Student: How does a small helical protein grip a surface where lysines and arginines lie among exposed aromatic rings, so that both charge and greasiness need a partner? That is the problem this site on an antirepressor protein poses for a 72-residue minibinder.

The target is: MNEVIPIAELIKLSEQQTNILRQLELINEQTESNSIEIQKIKDDTPIHPAINNKLTKLRKKKVMQFIGGSKSKAYNYVEIDEEGTRHRFSQQVFKEIEVDFKEAFNISSYAELPKAKLQDAIDYIESWEPSTNTKRKINLINNQLSLALTN

The starting binder is: SERRRFIRIIRRMAEAAAENGIEDDRLFMALYRAVGSSDEIERLDEALDSPEGDAALEEYNQRMLERAERRQ

Predicted starting complex, target first:
Amino acid sequence: MNEVIPIAELIKLSEQQTNILRQLELINEQTESNSIEIQKIKDDTPIHPAINNKLTKLRKKKVMQFIGGSKSKAYNYVEIDEEGTRHRFSQQVFKEIEVDFKEAFNISSYAELPKAKLQDAIDYIESWEPSTNTKRKINLINNQLSLALTN
Amino acid sequence: SERRRFIRIIRRMAEAAAENGIEDDRLFMALYRAVGSSDEIERLDEALDSPEGDAALEEYNQRMLERAERRQ
Repeated sequence: MNEVIPIAELIKLSEQQTNILRQLELINEQTESNSIEIQKIKDDTPIHPAINNKLTKLRKKKVMQFIGGSKSKAYNYVEIDEEGTRHRFSQQVFKEIEVDFKEAFNISSYAELPKAKLQDAIDYIESWEPSTNTKRKINLINNQLSLALTN
Repeated sequence: SERRRFIRIIRRMAEAAAENGIEDDRLFMALYRAVGSSDEIERLDEALDSPEGDAALEEYNQRMLERAERRQ
């Protein structure tokens, strides 16, 4: 024999179920909002300084590979600009990778590089080359024949 | 020692570079000018690769990050 449940108790249970469903909806909405915000944070988080130090060293190594190392003629070559000021040629090559890198990643400072772009930055540095004119000038300086220039 | 002298130069110049927002490529050129000879440049590079050099560059990059965040 079934028990009779008072109508007031049924109304109360229905109200409780409605409140629980509203709470579940709010939890679902907040979970979606949190997931979107977490993804945004991941995309915008700057690279850790210790890891950025790796990129710093990779750029330095790449430039020195093209120049020929610290004892190469191109590394030690000094130019006089139009104003009579002395500059190391190698400064141009270091400046070139800086300009190229910052332009490629649309940043004004290396510290602005997003963590999410780390592998892209490594790949970029590994494939980077100075301009054709810069490469030609490096080669000319490094292969200069002193005996052919004397007498 | 020469290693300790190079570490002091690296720390001092890296600190000054971070204070002035100078990027690492230009910091390296300034460091190389400060030591002069190609033999010293090679040993300066060894000091940069040492644990002490890594620590100095990490501190530099931390300060450059803090500088960039203040402009945000």

Tutor: All the structures and outcomes here are computed, and none is confirmed by experiment. Each step is compared with the parent, meaning the best design so far.

Student: The first step puts lysine in place of the binder's Leu57, which rests against the target's Asn53. What happens?

Tutor: It is predicted to be harmful, so leucine stays. No reliable bound arrangement emerges, though the target's nearby Lys57 might repel another positive charge.

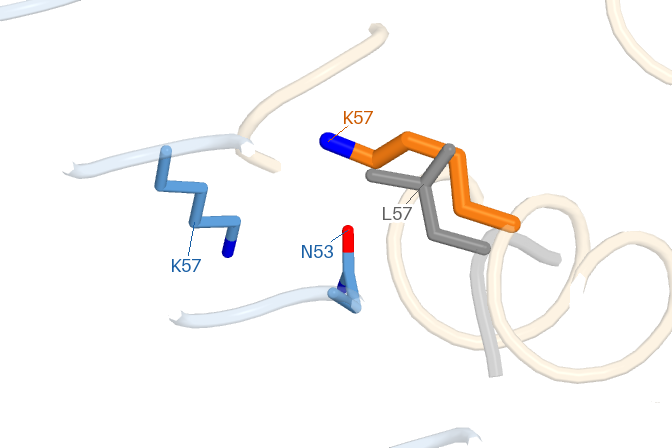
Lysine in place of binder Leu57 near target Asn53 and Lys57, with the old side chain gray, the new one orange and target residues blue. Here and below, any dashes link polar atoms that lie close in one sampled model; the discussion ignores those that don't recur across predictions.

Student: What about proline in place of Glu58, which lies against the target's Pro49 and Ala50?

Tutor: That is predicted to be very harmful, and the binder's placement becomes uncertain. Proline lacks a backbone amide hydrogen and probably disrupts the fourth helix.

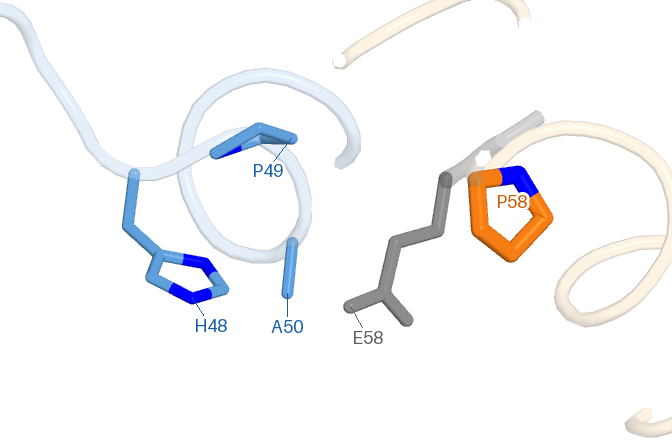
Proline in place of Glu58, overlaid on the parent's pose, with target His48, Pro49 and Ala50.

Student: In the third helix, take proline in place of Ser38 and valine in place of Ile41. The serine only grazes the target's Ser70, Lys71 and Asn76, while the isoleucine contacts its Ser70 and Tyr75.

Tutor: The pair is predicted to be helpful and becomes the parent. Pro38 settles against the target's Lys71, and Val41 keeps both of isoleucine's partners. Proline may steady the beginning of this helix, but neither change is tested alone.

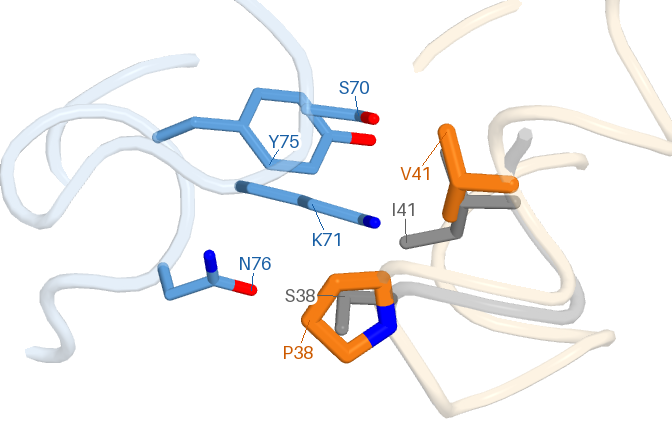
Proline in place of Ser38 and valine in place of Ile41, with target Ser70, Lys71, Tyr75 and Asn76.

Student: Next come isoleucine in place of Pro38, glutamine in place of Glu58 and alanine in place of Asn61. On the target, the proline touches Lys71, the glutamate Pro49 and Ala50, and the asparagine Pro49.

Tutor: Together they are predicted to be very harmful. With no dependable model of the complex, the contacts cannot tell us which is responsible.

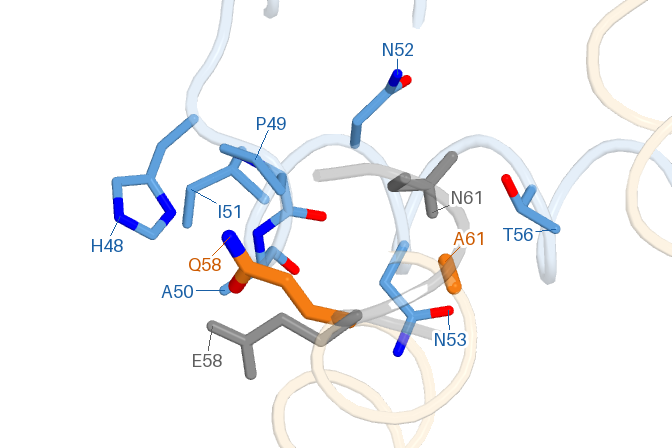
Glutamine in place of Glu58 and alanine in place of Asn61, overlaid on the parent's pose, near target Pro49, Ala50 and Asn52.

Student: And leucine in place of Asp54, with lysine in place of Arg71? The old residues form salt bridges with the target's Lys57 and Glu112, respectively.

Tutor: This step is predicted to be strongly harmful, leaving the binding mode unresolved. Lysine preserves arginine's charge whereas leucine erases aspartate's, so position 54 is the likelier cause.

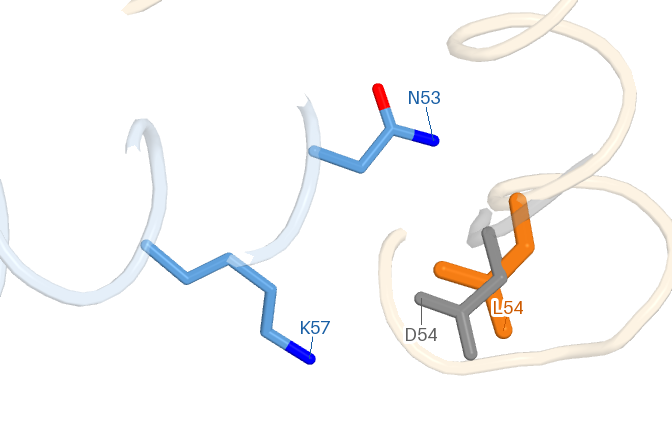
Leucine in place of Asp54, with target Asn53 and Lys57.

Student: In the second helix, Asp24 touches the target's Tyr110, hydrogen bonds to its Thr56 and pairs with its Arg59. How does proline in place of Asp24 fare?

Tutor: On this parent it is predicted to be very harmful and is dropped. The complex is too uncertain to read, but the polar bonds may be lost with nothing here to compensate.

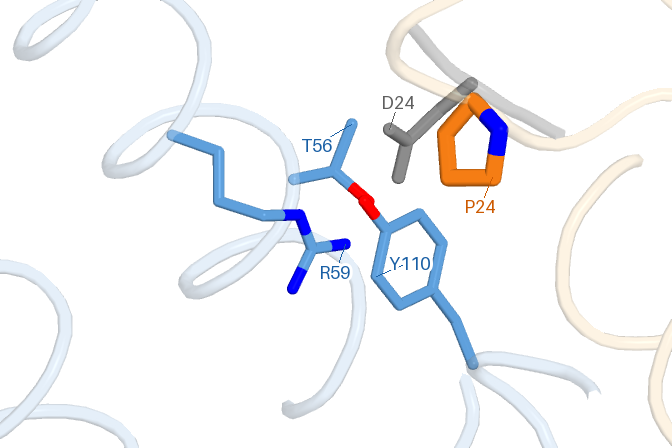
Proline in place of Asp24, overlaid on the parent's pose, with target Thr56, Arg59 and Tyr110.

Student: Suppose proline in place of Asp24 comes with methionine in place of Tyr32 and methionine in place of Leu57. The aspartate has those same partners, the tyrosine touches the target's Tyr75, and the leucine its Asn53.

Tutor: The combination is predicted to be helpful, and all three carry forward. Pro24 lies against the target's Thr56 and Tyr110, Met32 reaches its Tyr75 and Phe94, and Met57 stays on its Asn53. Perhaps the flexible methionines allow a fit that accommodates proline. A change's outcome can depend on its company.

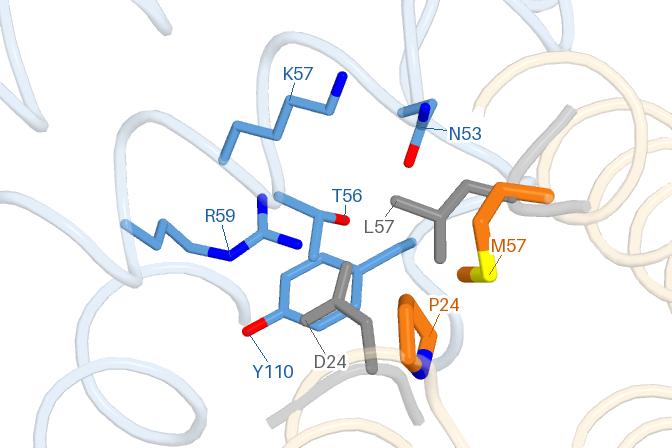
Proline in place of Asp24 and methionine in place of Leu57, with target Asn53, Thr56, Arg59 and Tyr110.

Student: Now consider serine in place of Asp25 and glutamate in place of Asp54. Asp25 bonds to the target's Arg59 and Tyr110, and Asp54 to its Asn53 and Lys57.

Tutor: These are predicted to be very harmful, with no trustworthy placement. Serine removes the acid that now serves the target's Arg59, and glutamate may be too long for its partners. Either could matter.

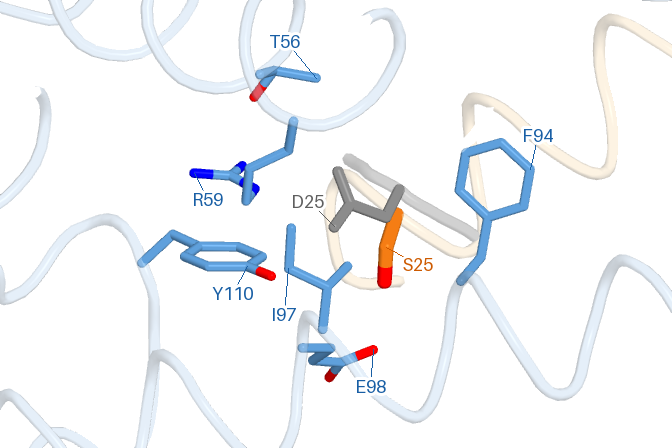
Serine in place of Asp25, overlaid on the parent's pose, with target Arg59, Phe94 and Tyr110.

Student: What of threonine in place of Asp25, valine in place of Pro38 and asparagine in place of Asp45? On the target, the first engages Arg59 and Tyr110, the second Ser70 and Lys71, and the third Lys60.

Tutor: The set is predicted to be highly harmful. Thr25 hydrogen bonds to the target's Tyr110 and touches its Phe94, Val38 contacts its Lys71, and Asn45 hydrogen bonds to its Lys60. However, the salt bridges from binder positions 25, 39 and 45 disappear, and a new one from Glu42 apparently cannot make up for them.

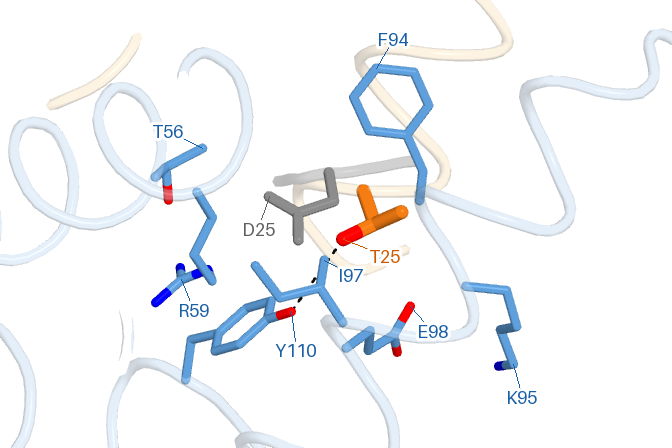
Threonine in place of Asp25, with target Arg59, Phe94 and Tyr110.

Student: Then there is glutamate in place of Arg33, which sits near the target's like-charged Arg88, plus arginine in place of Asn61, which hydrogen bonds to the backbone of its Pro49.

Tutor: Although the charge reversal looks attractive, the pair is predicted to be very harmful. No clear pose results. A bulky arginine may not fit where asparagine does, but the two effects cannot be separated.

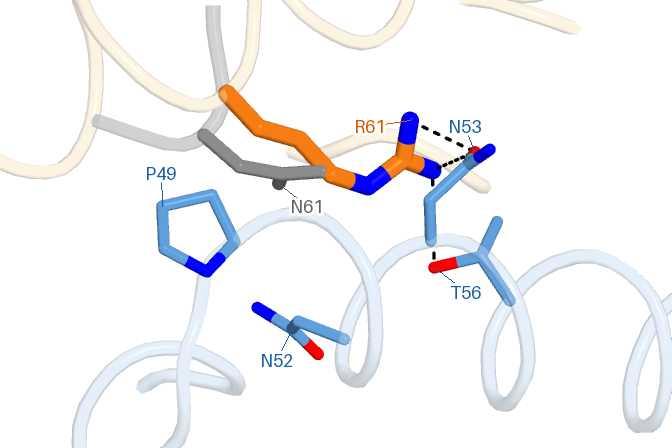
Arginine in place of Asn61, with target Pro49, Asn52, Asn53 and Thr56.

Student: How about methionine in place of Phe28, which leans on the target's Lys60 and Phe94?

Tutor: This single change is predicted to be very helpful and gives the new parent. Met28 keeps only the target's Lys60, and the binder's Met32 trades the target's Tyr75 for that same lysine. A flexible chain may fit along lysine's hydrocarbon stem better than a rigid ring, leaving room for its neighbor.

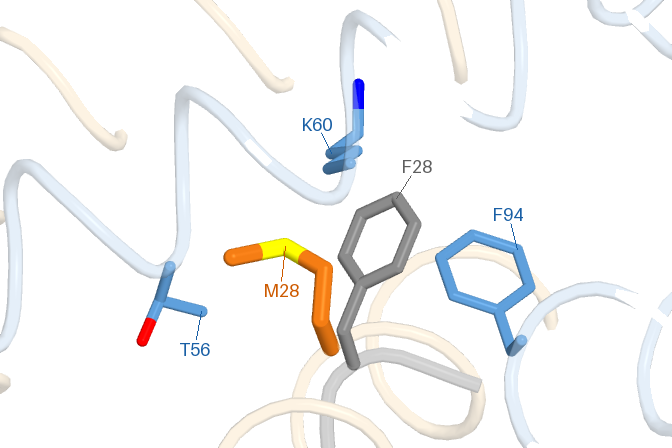
Methionine in place of Phe28, with target Thr56, Lys60 and Phe94.

Student: And tryptophan in place of Pro24, which sits against the target's Thr56 and Tyr110?

Tutor: It is predicted to be severely harmful. Tryptophan retains only the threonine contact, and the binder shifts, separating Glu23 from the target's Ser109 and breaking Asp25's bridge to its Arg59. The ring is probably too large for this spot.

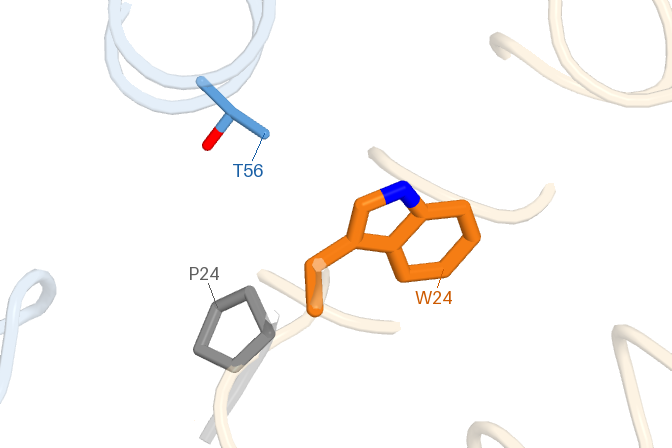
Tryptophan in place of Pro24, with the parent overlaid on the new pose, beside target Thr56.

Student: Take tyrosine in place of Asp25, glutamate in place of Pro38 and arginine in place of Leu65. Their target partners are Arg59 and Tyr110 for the aspartate, Ser70 and Lys71 for the proline, and Pro46, Pro49 and Ala111 for the leucine.

Tutor: The prediction is that they are very harmful. The binder moves, and Tyr25 meets the target's Gln91, Phe94, Lys95 and Glu98. Glu38 keeps proline's contacts, while Arg65 holds only the target's Ala111. Losing both a salt bridge and nonpolar packing is a plausible cause.

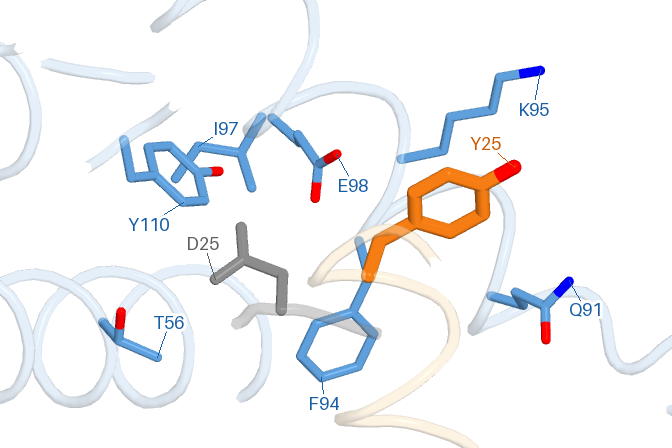
Tyrosine in place of Asp25, with target Gln91, Phe94, Lys95, Glu98 and Tyr110.

Student: What about alanine in place of Glu23 and serine in place of Asp54? From its loop, Glu23 bonds to the target's Lys102, Ser109 and Tyr110 backbone, while Asp54 bonds to its Asn53 and Lys57.

Tutor: Shortening both is predicted to be very harmful. Ala23 makes no lasting contact, and Ser54 merely brushes the target's Asn53. Two polar anchors seem to go at once, with unknown shares in the damage.

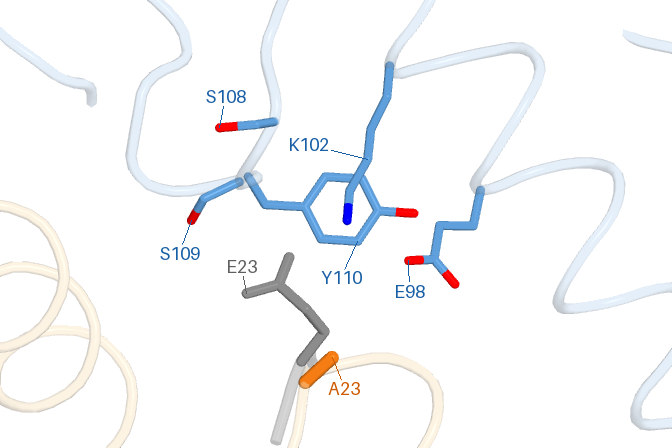
Alanine in place of Glu23, with target Glu98, Lys102, Ser109 and Tyr110.

Student: And leucine in place of Arg33, which touches the target's Arg88 despite their shared charge?

Tutor: That is predicted to be harmless but no real gain, so the parent stands. Leucine also rests on that arginine, suggesting that the repulsion costs little.

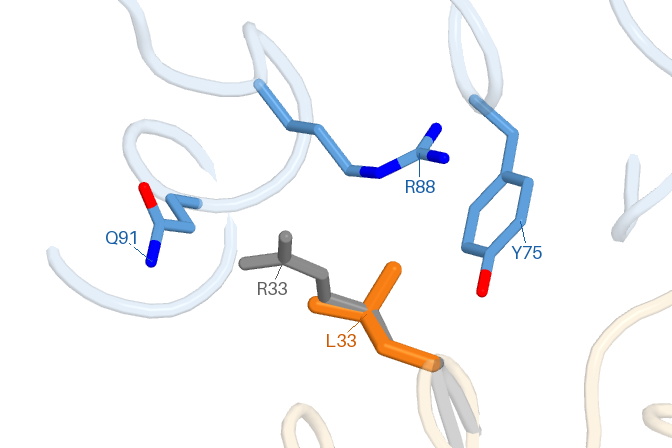
Leucine in place of Arg33, with target Tyr75, Arg88 and Gln91.

Student: What happens with tyrosine in place of Met32, which now contacts the target's Lys60 and Phe94?

Tutor: Restoring the original residue is predicted to be very harmful. Tyrosine touches and hydrogen bonds to the target's Lys60 but misses its Phe94. Methionine's nonpolar contact with that ring appears worth more than the added bond.

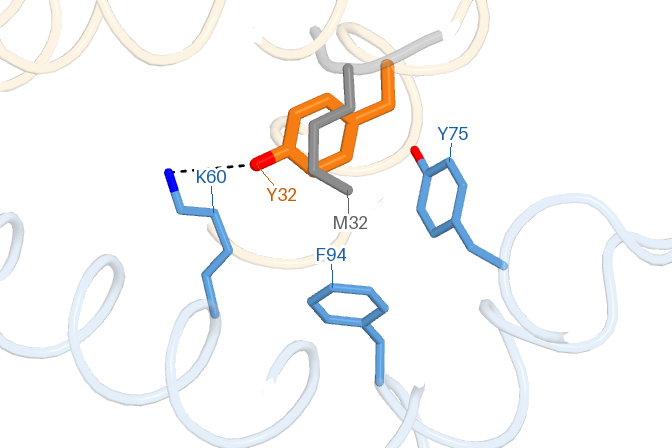
Tyrosine in place of Met32, with target Lys60, Tyr75 and Phe94.

Student: Which design comes out best overall?

Tutor: The one carrying Pro24, Met28, Met32, Pro38, Val41 and Met57. It is predicted to be far better than the start, with a confidently modelled interface.

Its sequence is: SERRRFIRIIRRMAEAAAENGIEPDRLMMALMRAVGSPDEVERLDEALDSPEGDAAMEEYNQRMLERAERRQ

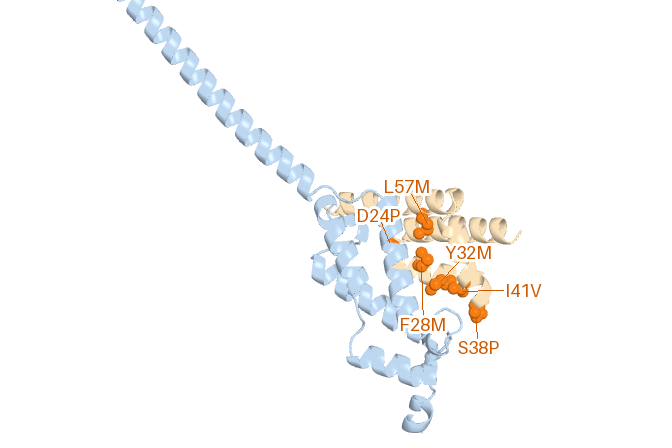
The final complex, with the target pale blue, the binder pale orange and side chains that differ from the start as orange spheres.

Student: So what does this target want from a binder?

Tutor: The predictions favor acids facing its positive charges: binder Glu23 to target Lys102, Asp25 to Arg59, Asp39 to Lys71, Asp45 to Lys60, and Asp49 and Asp54 to Lys57. That advice rests on modelled contacts and combined changes, so each acid's worth is uncertain.

The clearest preference is for flexible methionine over the aromatic residues tried at binder positions 28 and 32, beside the target's Lys60 and Phe94. The favored design also sets Pro38 and Val41 against the target's Ser70 loop, and Asn61 and Leu65 around its Pro49. Binder position 33 accepts arginine or leucine.

The predictions argue against lysine at binder position 57, proline at 58, tryptophan at 24 and stripping away the anchoring acids. Proline at 24 is favored only in the company of Met32 and Met57.